Side-chain swaps in a minibinder against Neurexin-4

The target is the F5/8 type C domain of Drosophila melanogaster Neurexin-4.

Target sequence: CNQPLMERAVLTATSSLTERGPDKARLNGNAAWTPVENTYNHFLTLDLGDPRMVRKIATMGRMHTDEFVTEYIVQYSDDGEFWRSYVNPTSEPQMFKGNSDGNSIHYNVFEVPIIAQWVRINPTRWHDRISMRVELYGC

Starting binder sequence: MTDREALRELARRYDLDADDLIRAYERGRGDPREYYRQFKRALPGEGVDFFVNPLKDGRVQMLFTKGDRRPLLVFLDPDDDSRSRIRDLFRDR

In silico complex, binder last:
């Protein structure tokens, strides 16, 4: 239960710069998703098509730049409308450490797996500019 | 603090109508899905987003965002009005 889950996923976002849309957020791409501004109200939504068990997330920044997300929170949904935050043991949103450069991959494990069709990434800290590529793993 | 006090503080920090938030809260009757519906109606998407997370201890956690303002966590407890709170998502970091 460690397969990449996003091959057929539909990716959407709150906003994006030209040529930096959510379709550019795939991990093996040479660009990234970049919202129009560096604020806390932007997120990337990953519609997996069916409910999946999501165990791990990988992130990267924008290749060959200093633009990357250093911290994010994750939400998920069974219907695309009612969203829950992935929480830590004290029941507050889990702050996941992100990337430290634009090129390197960083992994985070969901110790309690997410079971959902929709997963949402909400950057909360970044270097230079929010820019993100992502993959989810599970079954 | 009380649920209503937390919502009035949210309204103050985000320049929102406190009466609208309190009516949504009252109509939600402590049910997380109904809170979602009522707050969605009260906040017509004018740069404010929110997420509802029912907690194992019976409280309902809500995360609010508005533009470049700092995100706010609000904890509502319809069964024990003394356990409500509002705080900055980031705390003092």
């Amino acid at each position: 239960c460690n397969q990449p889950l996003m091959e057929r996923a539909v990716l959407t976002a709150t906003s994006s710069l030209t040529e930096r849309g959510p379709d550019k957020a795939r991990l093996n791409g040479n660009a990234a998703w970049t919202p129009v501004e560096n604020t806390y109200n932007h997120f990337l939504t990953l519609d997996l098509g069916d409910p999946r068990m999501v165990r791990k997330i990988a992130t990267m920044g924008r290749m060959h730049t200093d633009e990357f997300v250093t911290e994010y929170i994750v939400q998920y949904s069974d219907d695309g409308e009612f969203w829950r935050s992935y929480v830590n043991p004290t029941s507050e949103p889990q702050m996941f450490k992100g990337n430290s450069d634009g090129n390197s991959i960083h992994y985070n494990v969901f110790e309690v797996p997410i079971i959902a069709q929709w997963v949402r990434i909400n950057p909360t800290r970044w270097h230079d500019r929010i820019s993100m590529r992502v993959e989810l793993y599970g079954c | 603090m009380t649920d209503r006090e937390a919502l009035r503080e949210l309204a103050r920090r985000y320049d929102l109508d406190a009466d609208d938030l309190i009516r949504a809260y009252e109509r939600g009757r402590g049910d997380p899905r109904e809170y979602y519906r009522q707050f969605k109606r009260a906040l017509p998407g004018e740069g404010v987003d929110f997420f509802v997370n029912p907690l194992k201890d019976g409280r309902v956690q809500m995360l609010f965002t508005k533009g470049d303002r700092r995100p706010l966590l609000v904890f509502l407890d319809p069964d024990d009005d003394s356990r409500s709170r509002i705080r900055d998502l980031f705390r003092d970091r």

All structures and outcomes here come from computation, not from experiment.

1. What does the swap S84D do to the starting binder's affinity for the target? Prediction: Lowers it. Binder S84 sits in a loop with no lasting target contact, so the contacts do not explain the drop. With aspartate there, the complex cannot be modelled reliably. The starting design remains the reference, the best so far, on which each new design is built.

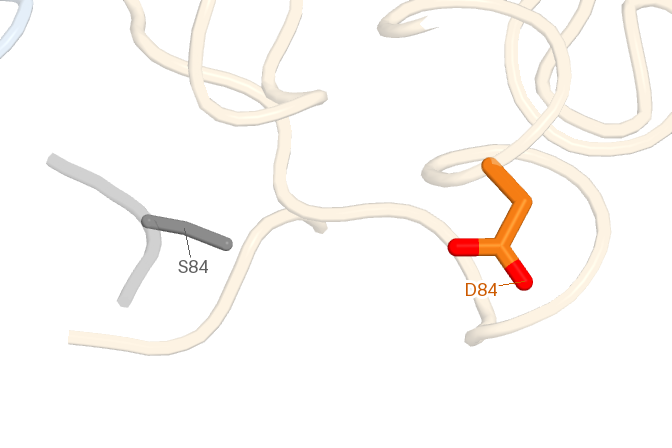
Binder swap S84D, with the old binder overlaid on the new pose, the old side chain gray and the new one orange; target residues, otherwise blue, are too distant to appear. These views use one predicted model apiece and draw its polar contacts as dashes; a bond that most other predictions lack is treated as absent in the text.

2. Should V52L/G67V be avoided? Prediction: Yes, binding drops. In the reference, V52 on the binder's first strand rests against target F82 and pairs its backbone with target W83, while binder loop residue G67 only grazes target T39, Y40 and N41. The new design's placement is uncertain. A longer leucine might disturb the backbone pairing, or valine might restrict the loop, but the effects cannot be separated. Neither swap is kept.

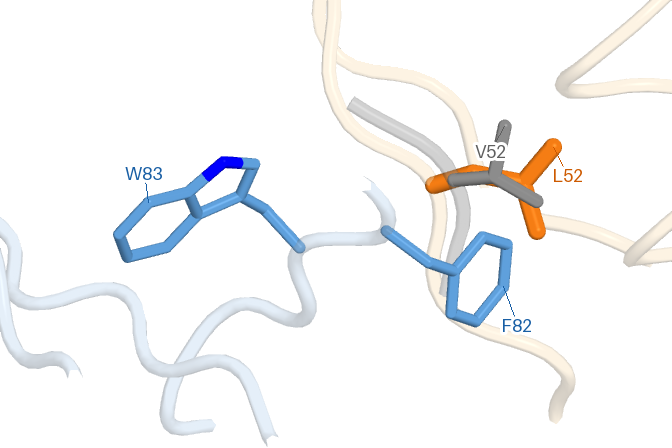
Binder swap V52L beside target F82 and W83.

3. Would F51Q tighten or loosen the grip on the target? Prediction: Tighten it. Binder loop residue F51 lies against target F43, Q75, W83 and R120. Glutamine keeps the packing with Q75 and W83 and adds a hydrogen bond to Q75, while binder T65 gains contact with target Y40. This partly polar patch seems to suit a slimmer side chain better than a bulky aromatic ring. This design becomes the reference.

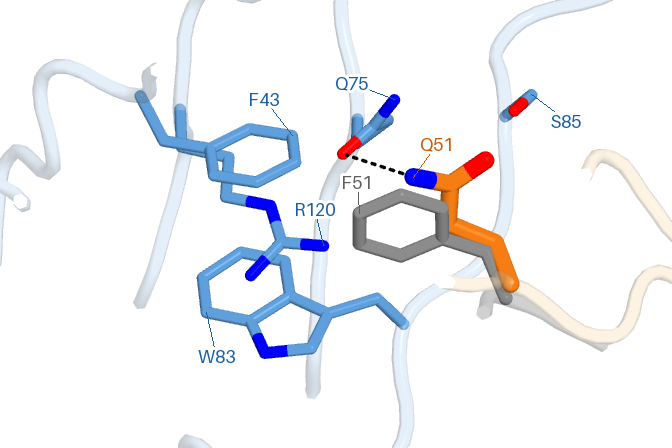
Binder swap F51Q among target F43, Q75, W83, S85 and R120.

4. What does Y36L/Q61Y do to affinity? Prediction: Lowers it. Y36, on the binder's third helix, lies against target E81 and F82 and hydrogen-bonds to the E81 backbone. Q61, on its second strand, hydrogen-bonds to the backbone of target S91. No dependable arrangement emerges after the swaps. Leucine lacks tyrosine's hydroxyl, and tyrosine may be too bulky at 61, so either could be responsible. The reference stands.

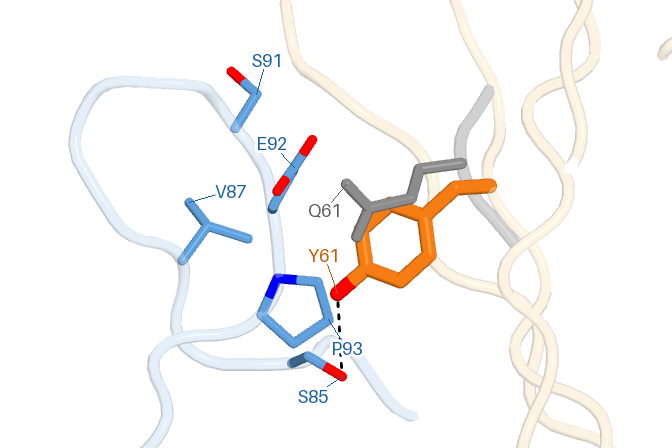
Binder swap Q61Y near target S85, V87, S91, E92 and P93.

5. Should D68Q be avoided? Prediction: Not necessarily; it's neutral. Both side chains at this binder loop position touch target T39. Glutamine adds a hydrogen bond to the backbone of target N38, and binder D49 gains one to target N41. Such bonds may do little more than replace bonds to water. The swap is not carried forward.

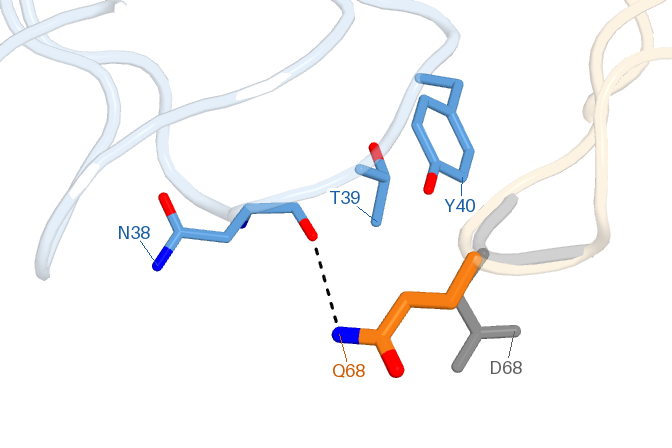
Binder swap D68Q alongside target N38, T39 and Y40.

6. Would Q61Y/R87D tighten or loosen the grip? Prediction: Loosen it. In the reference, binder Q61 bonds to the backbone of target S91, and R87, on the binder's fourth strand, forms a salt bridge with target E92. The new contacts are uncertain, but aspartate would plausibly repel E92. Tyrosine at 61 again accompanies a decline, though it is not tested alone. Both swaps are dropped.

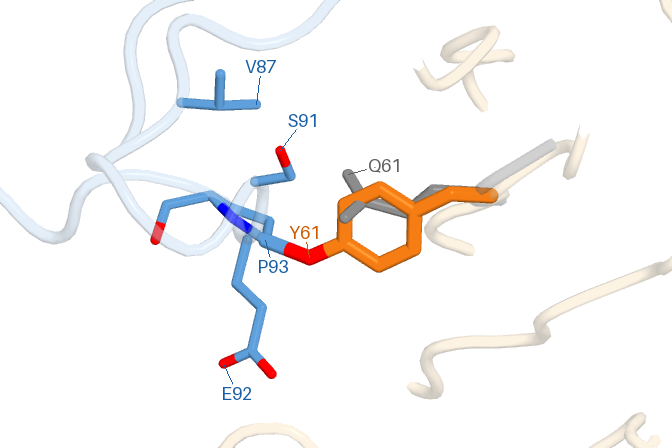
Binder swap Q61Y with target V87, S91, E92 and P93.

7. What does N53R/L73I do to affinity? Prediction: Lowers it sharply. N53, on the binder's first strand, leans on target R84 and hydrogen-bonds to the backbone of target S85. L73, on its third strand, meets target P93. The altered binder cannot be placed with confidence. A long, positive arginine beside target R84 is a likely difficulty, although isoleucine's different branching could also matter. The reference is unchanged.

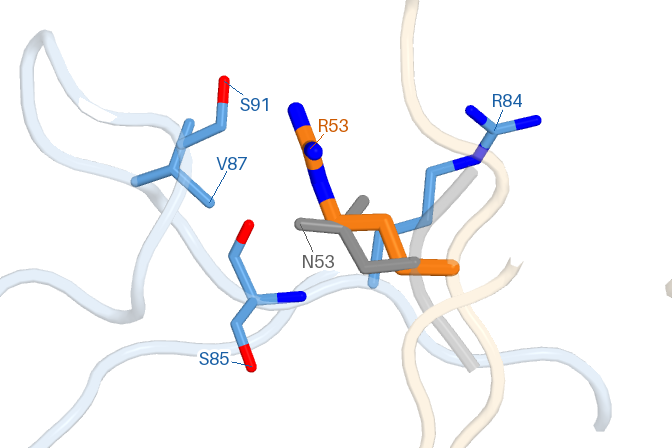
Binder swap N53R near target R84, S85, V87 and S91.

8. Should Q51P/Q61L/S84D/I86F be avoided? Prediction: No, it boosts binding. Binder P51 gives up the hydrogen bond to target Q75 but nestles against target Q75, W83 and R84. Binder L61 loses the bond to target S91 and only brushes target S91, E92 and P93. Binder positions 84 and 86, the latter on the fourth strand, make no persistent contact before or after. Elsewhere, binder D49 gains a salt bridge with target R120 and binder L73 reaches target E92, while binder T65 and G67 lose their contacts with target Y40. Proline may shape its loop favorably, but no single swap can take the credit. All four enter the new reference, including S84D, which is unfavorable alone in the starting binder.

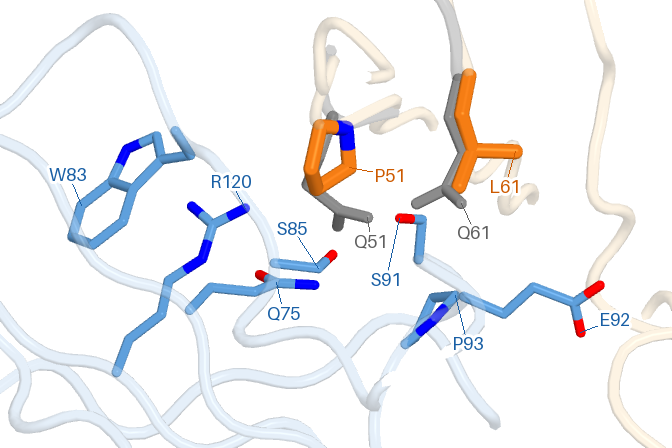
Binder swaps Q51P/Q61L with target Q75, W83, S85, S91, E92, P93 and R120.

9. Would D3N/K56P tighten or loosen the grip? Prediction: Tighten it greatly. Position 3, on the binder's first helix, has no stable target contact in either form. Binder loop residue K56 has none either, and proline there just skims target S91. Binder L55 now settles against target S91 and binder L61 against target P93, while binder L73 leaves target E92. The benefit may be indirect, through loop shape, but these small shifts hardly explain its size, and neither swap is isolated. This design becomes the reference.

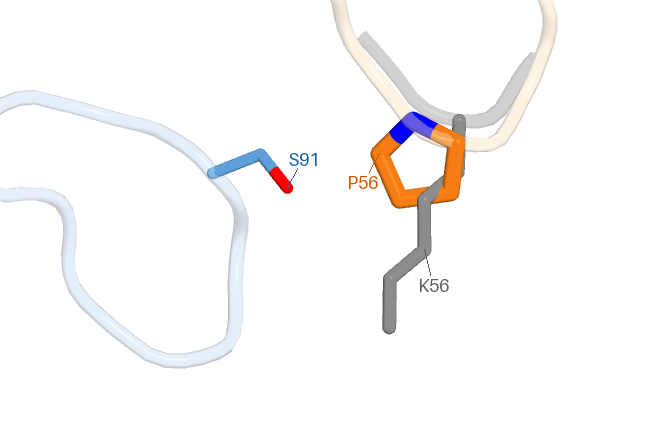
Binder swap K56P next to target S91.

10. What does L55T/P71S do to affinity? Prediction: Lowers it steeply. Both positions are in binder loops. Threonine at 55 still touches target S91, but serine at 71 loses proline's contact with target Y40. Binder Y36 also loses its bond to target E81, and binder P51 and V52 slip off target Q75 and F82, respectively. Smaller, more polar side chains may let the whole interface shift. Neither swap is retained.

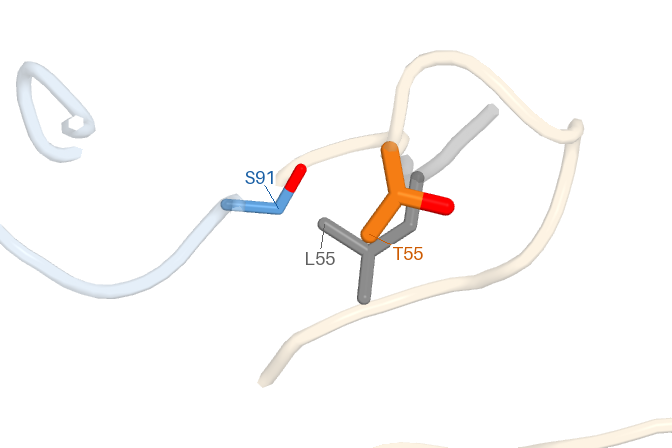
Binder swap L55T beside target S91.

11. Should N53D be avoided? Prediction: Yes, binding drops by a wide margin. Aspartate keeps asparagine's contacts with target R84 and the S85 backbone, and adds packing and hydrogen bonding to S85. Binder G67 regains its backbone bond with target Y40. However, binder K40 loses a salt bridge to target E81, and binder P51 and V52 lose contact with target R84 and F82, respectively. Together with design 7, this suggests that charge of either sign suits position 53 poorly. The reference keeps asparagine.

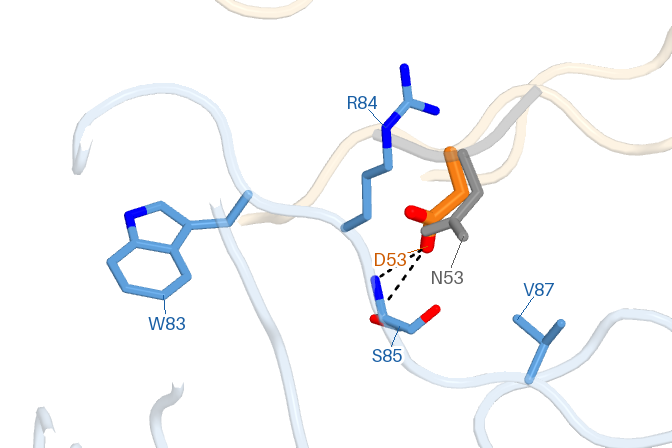
Binder swap N53D among target W83, R84, S85 and V87.

12. Would E5D/P51F tighten or loosen the grip? Prediction: Loosen it severely. E5, on the binder's first helix, has no regular target contact, whereas binder P51 fits against target Q75, W83 and R84. The new design yields no trustworthy complex. Phenylalanine is the likelier cause, since replacing it helps in design 3, though E5D could weaken the helix. The reference stays.

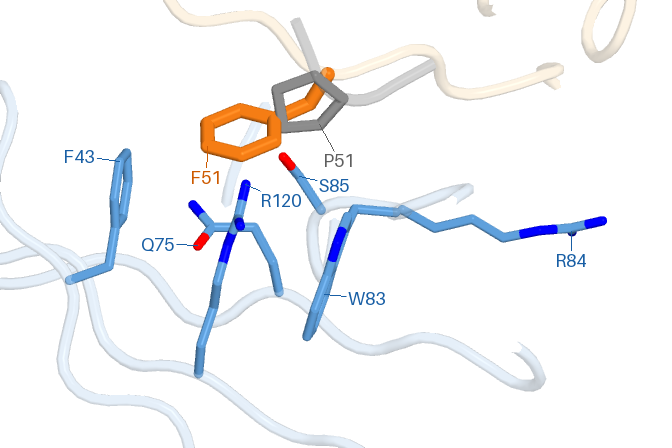
Binder swap P51F with target F43, Q75, W83, R84, S85 and R120.

13. What does R33H/P56L do to affinity? Prediction: Nothing meaningful; affinity holds steady. On the binder's third helix, histidine keeps arginine's contact with target F82 but loses its salt bridge to target D79. Binder L56 lacks proline's faint touch on target S91. Binder L89 moves from target P93 to I73, and binder D92 approaches the like-charged target E92. Neither the bridge nor the proline appears essential, which cautions against crediting proline for design 9. The swaps are not kept.

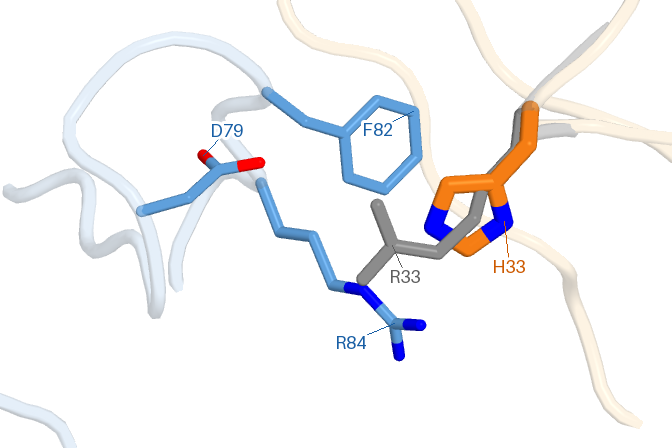
Binder swap R33H near target D79, F82 and R84.

14. Should K40R/D49E be avoided? Prediction: Not necessarily; it's neutral. On the binder's third helix, arginine loses lysine's salt bridge to target E81. At binder loop position 49, glutamate preserves aspartate's contact with target F43 and its bridge to target R120. Binder N53 gains packing with target S85, and binder L89 again trades target P93 for I73. The E81 bridge seems dispensable, or its loss is offset. The reference is retained.

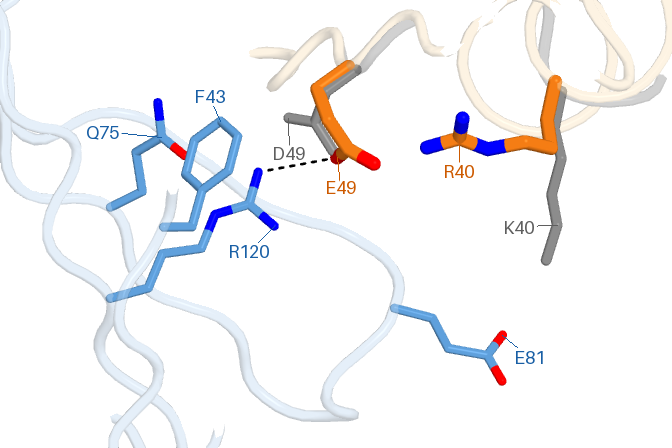
Binder swaps K40R/D49E with target F43, Q75, E81 and R120.

The best overall is design 9, which differs from the start by D3N/F51P/K56P/Q61L/S84D/I86F. It is predicted to bind far better than the starting binder, through a confidently modelled interface.

Final binder sequence: MTNREALRELARRYDLDADDLIRAYERGRGDPREYYRQFKRALPGEGVDFPVNPLPDGRVLMLFTKGDRRPLLVFLDPDDDSRDRFRDLFRDR

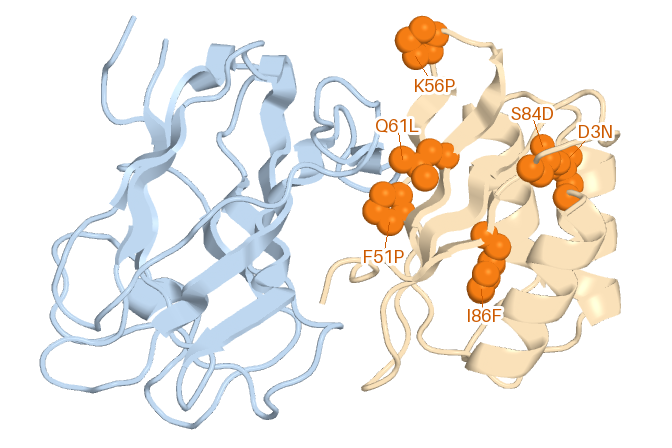
The whole final complex, with the target pale blue, the binder pale orange and side chains that differ from the start as orange spheres.

Against this target, the predictions favor a binder segment that runs along target F82 to S85: proline or glutamine at 51, valine at 52 with its backbone paired to target W83, neutral asparagine at 53 and proline at 54. Nearby, binder Y36 covers target E81 and F82, and either acidic side chain at binder position 49 pairs with target R120. Nonpolar binder residues supply much of the rest, with L55 on target S91, L61, L73 and L89 around target P93, and P71 and F90 on target Y40. Binder R87 and R91 complement target E92, and binder R93 pairs with target E71.

The predictions disfavor phenylalanine at binder position 51 and aspartate at 53. Evidence from combined swaps also argues, less firmly, against arginine at 53, tyrosine at 61, charge reversal at 87 and small polar residues at 55 and 71. Overall, they favor preserving the central packing over adding hydrogen bonds or keeping every salt bridge.